Reshaping a minibinder against a DUF1320 domain-containing protein

Our target is a DUF1320 domain-containing protein from Pseudomonadota: MPYATYADLIDAHDEQYIIQLSDDNKDGIADPAVIAKAIASADADINARISNRFAVPLNPVPALATSLSSLLAIGILYSRRGMDKPDAVKEDVKAAHALLDRIGEGKANWGEASSPTADSTSLDVRMTSQTRVFDRTSLKGF

We start from this 75-residue minibinder: DDDDDDLTREELRRIFARYPRAGSPRMYRRLQQLFAALEALEADGDDPALARFLRRIINRLLRRLARRQREAQQQ

Predicted starting complex, target first:
């Protein structure tokens, strides 16, 4: 299962550049095969960095993994064309690799949004209500 | 965008609240997870560069939400 989709890439980067980097047949549309291959290569890079600690491929796919795959795939698209990467893309790739290395070493996590195992203690609910003034409506508005 | 990583987590949440219907459900789930990851990193306090990276990713997605809302209002 891919960690990202084309929609995830255009959320992370200007679609016009993604089309420019992937429109090998010159029809004005990003080639699906080029995009899929870039995502597959990004996912392989992620898997290589985390496989010591995690069963790969990841299932379910964490949202952070989707974001990292998107950024790495964008970097791959620039490299396949030999185009100069924008500085922001270079820095994103570097930071993504650093975060993946920390995850693979057990020094960072995937950032789970909920705490499904916290039900056994339930004391963490007290901390949430004391330190935050968020209501239930703000969570649903995401 | 020279100052993308200057916004705090709280400033980013305030911006996010302004665009409740501009994005897809997938995009909102992704933002929720990124905010959770950012909160965990900032609570640890031992890797501010990675926290800054997450703030930049979040800000980029929020700019995308703002663009989508502007485009919807012009149609």
């Amino acid at each position: 299962m891919p960690y990202a989709t084309y929609a995830d890439l255009i959320d992370a980067h200007d679609e016009q550049y993604i089309i420019q980097l992937s429109d090998d047949n010159k029809d004005g549309i990003a080639d699906p095969a080029v995009i899929a291959k870039a995502i597959a290569s990004a996912d392989a890079d992620i898997n290589a960095r985390i496989s010591n600690r995690f069963a790969v491929p990841l299932n379910p796919v964490p949202a952070l993994a989707t974001s990292l795959s998107s950024l790495l795939a964008i970097g791959i698209l620039y490299s396949r064309r030999g185009m100069d990467k924008p500085d922001a893309v270079k820095e994103d790739v570097k930071a993504a690799h650093a975060l993946l290395d920390r995850i693979g070493e057990g020094k960072a996590n995937w950032g789970e949004a909920s705490s499904p195992t916290a039900d056994s203690t339930s004391l963490d609910v007290r901390m949430t209500s004391q330190t935050r003034v968020f209501d239930r409506t703000s969570l649903k508005g995401f | 965008d020279d100052d993308d990583d200057d916004l705090t987590r709280e400033e980013l949440r305030r911006i996010f609240a302004r665009y409740p219907r501009a994005g897809s459900p997938r995009m909102y789930r992704r933002l929720q997870q990124l905010f959770a990851a950012l909160e965990a990193l900032e609570a640890d306090g031992d890797d501010p560069a990675l926290a800054r990276f997450l703030r930049r990713i979040i800000n980029r997605l929020l700019r995308r939400l703002a663009r989508r809302q502007r485009e919807a209002q012009q149609q």

Let's walk across the site, which is mostly helical. Binder helix 2 sets L34 against target L64 and pairs R26 and R30 with target D8. Helix 3 lays L50, F53 and I57 along a hydrophobic stretch that includes target L68, L71 and L99, while its arginines reach target D92 and D11. Between these helices, binder D47 pairs with target R102.

Every structure and binding outcome here is a computed prediction, with nothing measured experimentally. Each variant is built on the best binder so far, which we call the parent sequence.

1. A36V+D47H likely makes the binder neither tighter nor looser than the parent sequence. On helix 2, position 36 trades its contact with target A113 for one with G111. In the loop, histidine still rests against target R102, with a hydrogen bond replacing the salt bridge. These look like roughly even exchanges, and we keep the starting sequence.

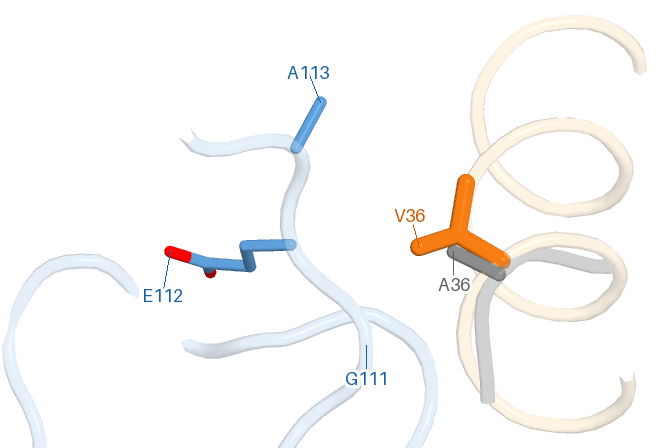
A36V beside target G111, E112 and A113, with the old side chain gray, the new one orange and target residues blue. Throughout, dashed lines are the polar contacts of just the one model drawn; a bond that most other predictions lack is treated as absent in the text.

2. Predicted binding after E10D+L50A is about unchanged. Position 10, on helix 1, has no stable contact with the target either way. L50 lies against target L99 and R102, whereas the small alanine only grazes L99. The binder shifts, and its R64 gains hydrogen bonds to the target backbone at D11 and H13, perhaps offsetting the lost packing. Neither substitution is kept.

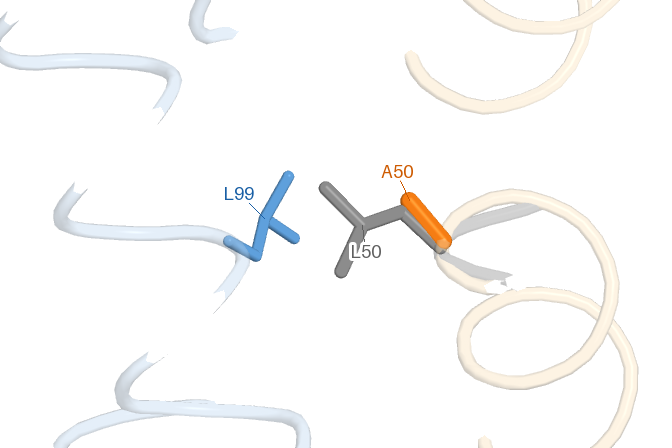
L50A shown with target L99.

3. The computed affinity conferred by A49R+R64K exceeds that of the parent sequence. Both positions are on helix 3. Neither alanine nor arginine at 49 holds on to the target, and lysine at 64 leans on target D11 just as arginine does, with the same charge. The contacts don't explain the gain, but both substitutions go forward.

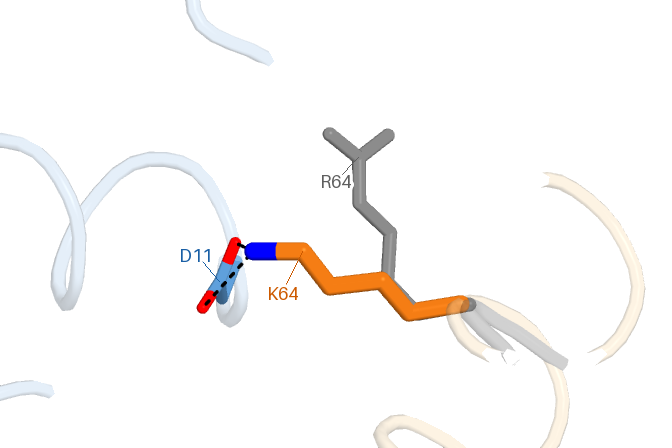
R64K next to target D11.

4. With R30L+L34N+L50E in place, binding is predicted to be far weaker than for the parent sequence. In the parent, R30 forms a salt bridge with target D8 and a hydrogen bond with S67, L34 covers target L64, and L50 sits among target A95, A98, L99 and R102. The variant cannot be placed reliably, so its contacts are unknown. Losing a charge pair and hydrophobic packing together is a plausible cause, though we can't single out a substitution. We drop this variant.

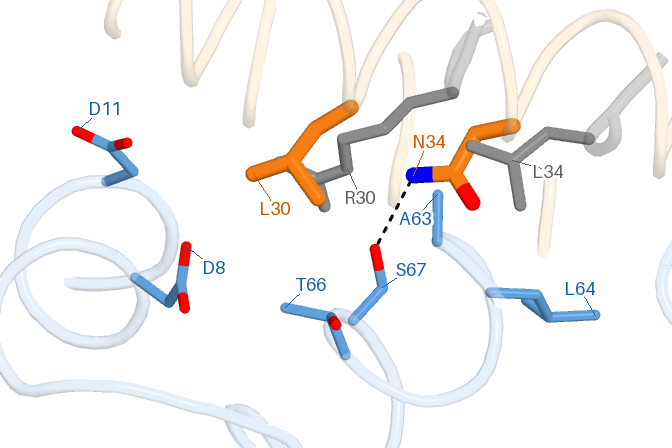
R30L and L34N with target residues including D8, A63, L64 and S67.

5. Modelled binding strength for the Q33E+D47A+L50E variant seems higher than for the parent sequence. On helix 2, E33 preserves glutamine's hydrogen bond to the backbone of target A63 and also touches E112, despite their like charges. E50 gives up target A95 but stays against A98, L99 and R102. In the binder's loop, A47 now meets target R102, and D46 forms a salt bridge with it. Acidic groups around that arginine make chemical sense, although the credit belongs to the whole set, which we keep. Since L50E is tolerated here, the previous loss more likely involves R30L or L34N.

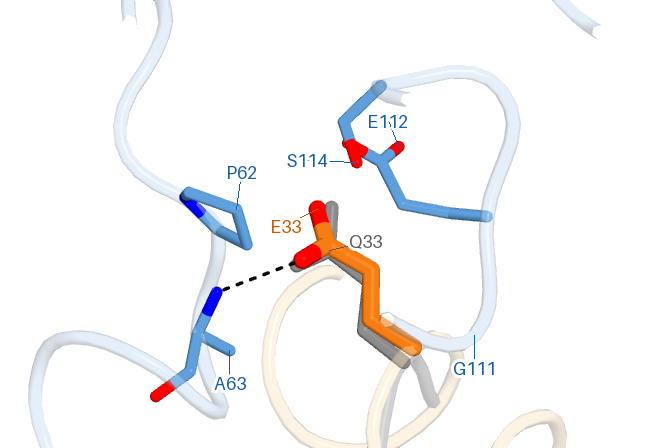
Q33E near target P62, A63, G111 and E112.

6. In predicted binding, the R60E+K64F variant is severely impaired. In the parent sequence, these helix 3 residues form salt bridges, R60 with target D92 and K64 with target D11. Glutamate at 60 finds no lasting partner, and phenylalanine only brushes D11. Removing positive charge opposite an acidic surface is the likely problem, and the parent stays.

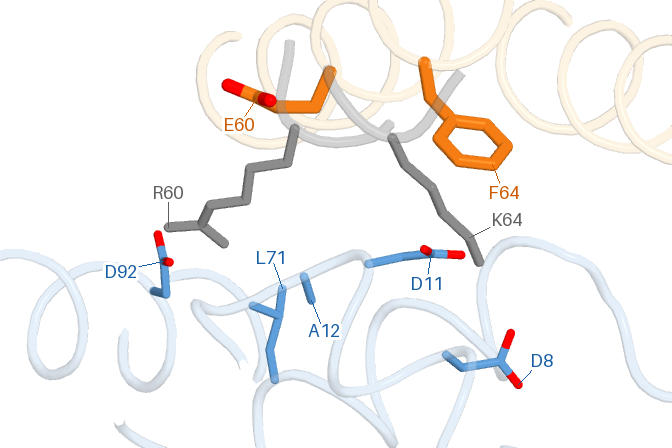
R60E and K64F with target residues including D11, A12 and D92.

7. R29K+E50D+R60E likely makes a looser binder than the parent sequence. Position 29, on helix 2, stays out of steady contact. The shorter aspartate at 50 gains a salt bridge to target R102 and keeps L99, but no longer packs against A98 or R102. R60E again removes the bridge to target D92. That recurring loss suggests R60 matters, though it is never changed alone. We keep none of these.

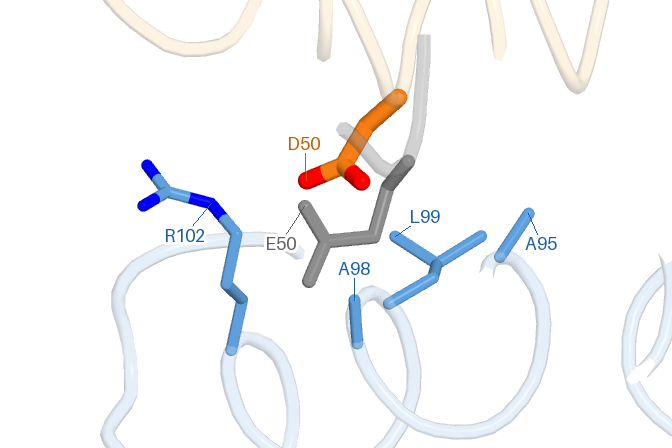
E50D alongside target A95, A98, L99 and R102.

8. After R29E+E33Q+L34I, computed binding is reduced. Position 29 still has no regular partner. Glutamine at 33 retains the backbone hydrogen bond to target A63 but lets go of E112, while isoleucine at 34 keeps target L64 and loses A63. The binder also shifts. Isoleucine branches closer to the backbone than leucine and may fit less well here, but E33Q could contribute too. The parent sequence stands.

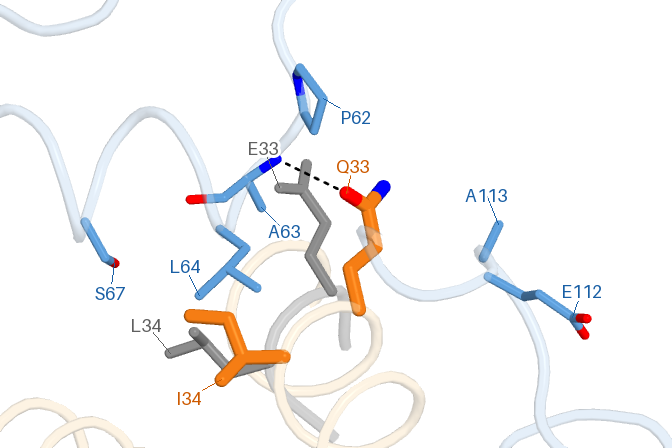
E33Q and L34I with target residues including A63, L64 and E112.

9. The affinity expected from D2E+F53L exceeds that of the parent sequence. Position 2 is in the N-terminal loop, off the interface. On helix 3, F53 spreads across target L68, L71, D92, A95, A96 and L99, while leucine keeps D92, A95 and A96. Meanwhile, binder L41 reaches target L99 and binder R49 reaches target A95. The smaller side chain may let its neighbours settle against the surface. Both substitutions are carried forward.

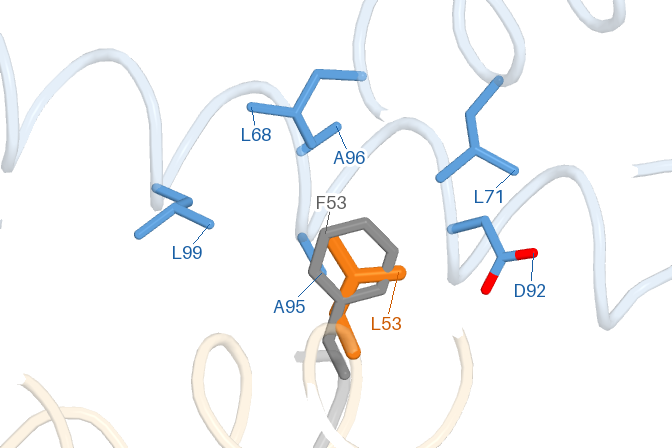
F53L among target L68, L71, D92, A95, A96 and L99.

10. With L53I+R56L in place, modelled binding is weaker than for the parent sequence. Isoleucine at 53 picks up target L71 but loses A96, and binder L41 comes away from target L99. A turn further along helix 3, leucine cannot reproduce the salt bridge from R56 to target D92, and scarcely reaches it. Either the altered packing or the missing charge could be responsible, and we discard both substitutions.

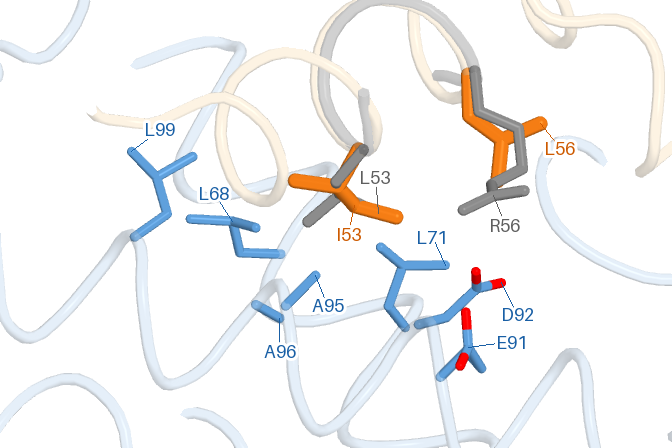
L53I and R56L with target residues including L71, D92, A95 and A96.

11. Predicted binding strength for L34A+E50S+L53D seems far lower than for the parent sequence. No dependable arrangement of the complex emerges, so we reason from the parent. Alanine shortens the side chain covering target A63 and L64, and serine shortens the one lying along target A98, L99 and R102. Aspartate at 53 would put negative charge on a largely nonpolar patch beside target D92. Any of these could hurt, and none is kept.

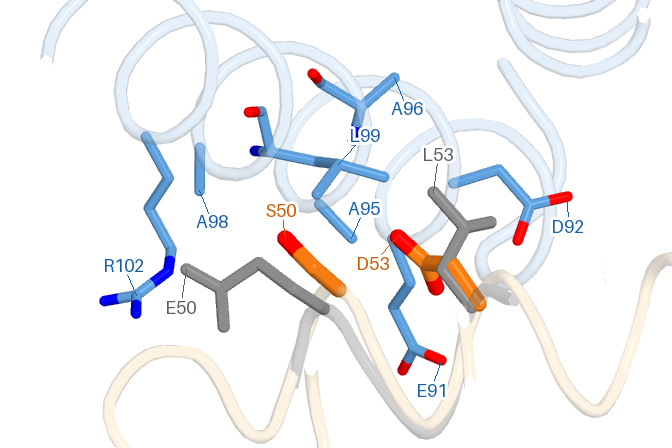
L53D and E50S laid onto the parent's pose, with target residues including D92, A95, L99 and R102.

12. As far as computed binding goes, the D5R+L54V variant is improved. Position 5, in the N-terminal loop, reverses its charge without engaging the target. On helix 3, L54 only skims target L64, and valine is similarly marginal against target L64 and L99. These contacts offer no clear reason for the gain. The variant becomes the parent sequence.

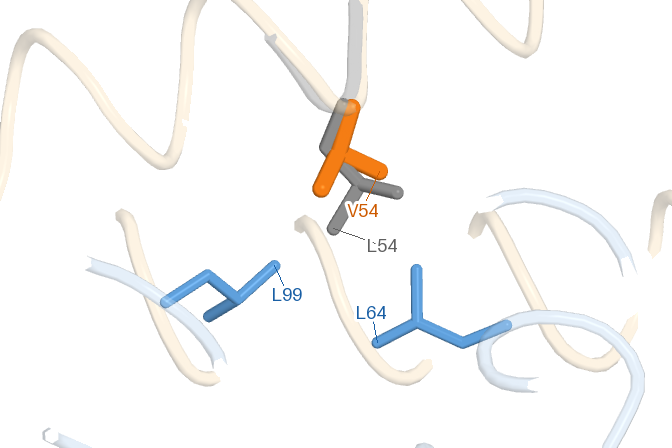
L54V with target L64 and L99.

13. D1S+Y28R+L31I likely makes a tighter binder than the parent sequence. Position 1 is at the N terminus, 28 and 31 are on helix 2, and none has a persistent target contact before or after. Elsewhere, binder E33 regains its packing against target E112, a contact that comes and goes. An indirect effect on helix 2 is possible, but that is a guess. We keep all three.

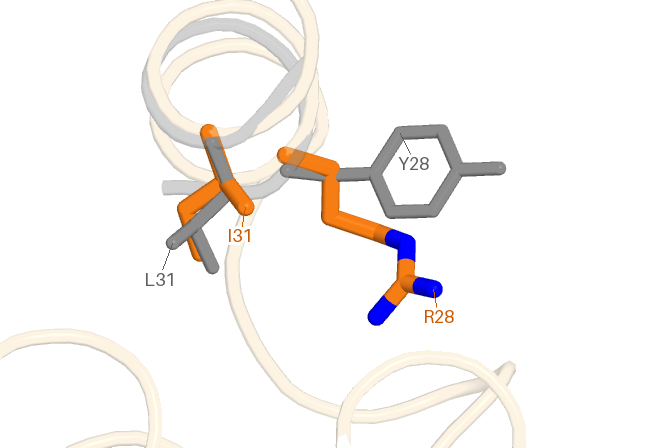
L31I and Y28R, with no target residue near enough to draw.

14. Binding after L34N+A37V is reduced in the prediction. Leucine at 34 sits against target A63 and L64, whereas the polar asparagine hardly reaches them. One turn along helix 2, valine turns alanine's glancing contacts with target L64 and G111 into closer packing. That may fail to make up for the leucine, or the added bulk may carry its own cost. We stay with the parent sequence.

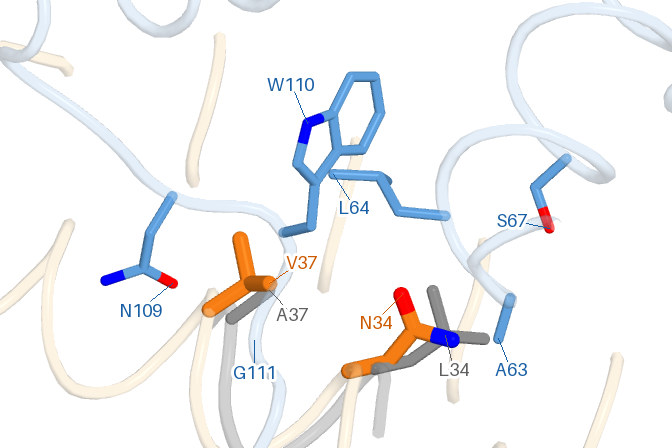
A37V and L34N with target residues including A63, L64 and G111.

15. The predicted affinity of P20G+R29S+L34N trails that of the parent sequence. Loop position 20 and helix position 29 remain off the interface. This time N34 makes a hydrogen bond to the backbone of target L64, but leucine's packing is gone, and binder E33 loses target E112. A polar contact seems a poor replacement for hydrophobic cover here, although glycine could also loosen the loop. This set is left behind.

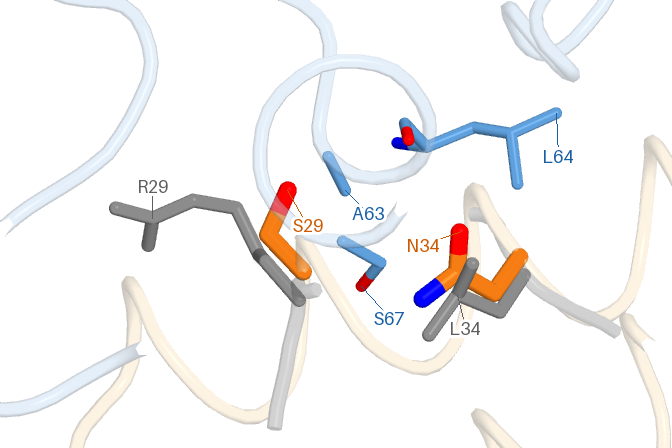
L34N and R29S with target A63, L64 and S67.

16. With L34M+R49K+I57F in place, we expect weaker binding than for the parent sequence. Methionine preserves the contacts with target A63 and L64, while lysine at 49 largely withdraws from target A95. On helix 3, phenylalanine keeps isoleucine's contacts with target S67 and L71 and adds L64 and L68. Binder L53, however, loses target L71, so the ring may be crowding its neighbour. We retain the parent.

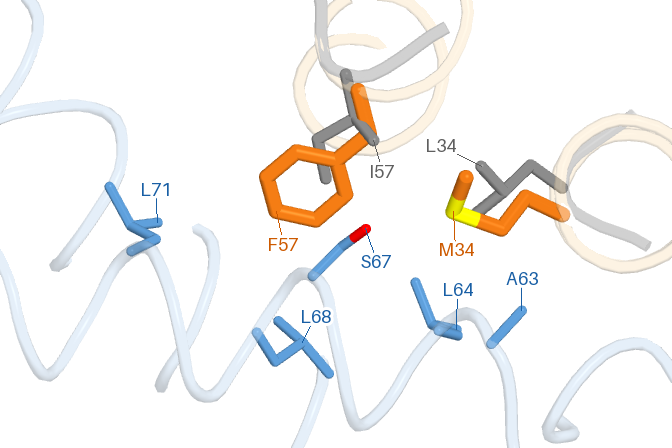
I57F and L34M with target A63, L64, S67, L68 and L71.

17. Computed binding strength for L53F+K64R seems far lower than for the parent sequence. Both substitutions restore starting residues. Phenylalanine adds target L68 and L99 to leucine's contacts, while arginine stays on target D11 but lacks lysine's hydrogen bond to the backbone of target I10. Binder E33, D46 and R49 also lose their respective interactions with target E112, R102 and A95. The larger ring may disturb the wider fit, though we can't separate its effect from that of K64R. Neither is kept.

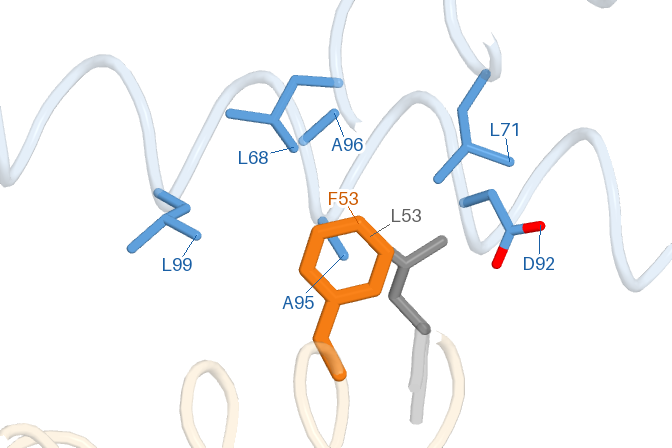
L53F among target L68, L71, D92, A95, A96 and L99.

The best design overall is variant 13, which is predicted to bind far more strongly than our starting point. It carries D1S+D2E+D5R+Y28R+L31I+Q33E+D47A+A49R+L50E+F53L+L54V+R64K.

Here is its sequence: SEDDRDLTREELRRIFARYPRAGSPRMRRRIQELFAALEALEADGDAPREARLVRRIINRLLRKLARRQREAQQQ

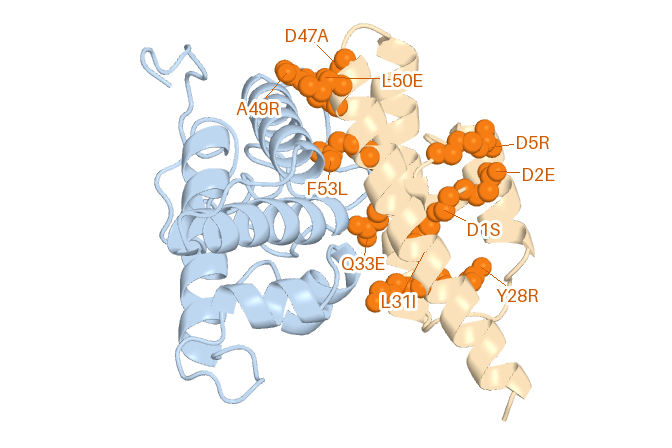
The final complex, with the target pale blue, the binder pale orange and side chains that differ from the start as orange spheres.

So what does this target want? Our substitutions always come in groups, and some gains have no evident contact behind them, so these lessons are inferences. In the middle of the interface, the predictions favor medium-sized aliphatic side chains: L34 on target A63 and L64, L53 on target L71, A95 and A96, and I57 on target S67 and L71.

Around that core, they favor complementary charge. Binder R30 faces target D8, R56 and R60 face target D92, and K64 lies by target D11. Target R102 is met by the binder's acidic D44 and D46, with A47 and E50 packed alongside. Binder E33 holds the backbone of target A63.

The predictions disfavor designs that strip away those positive charges, put small or polar residues at 34, place an acid at 53, or bring aromatic rings to 53 or 57. On this surface, a side chain that touches more of the target does not necessarily give stronger predicted binding.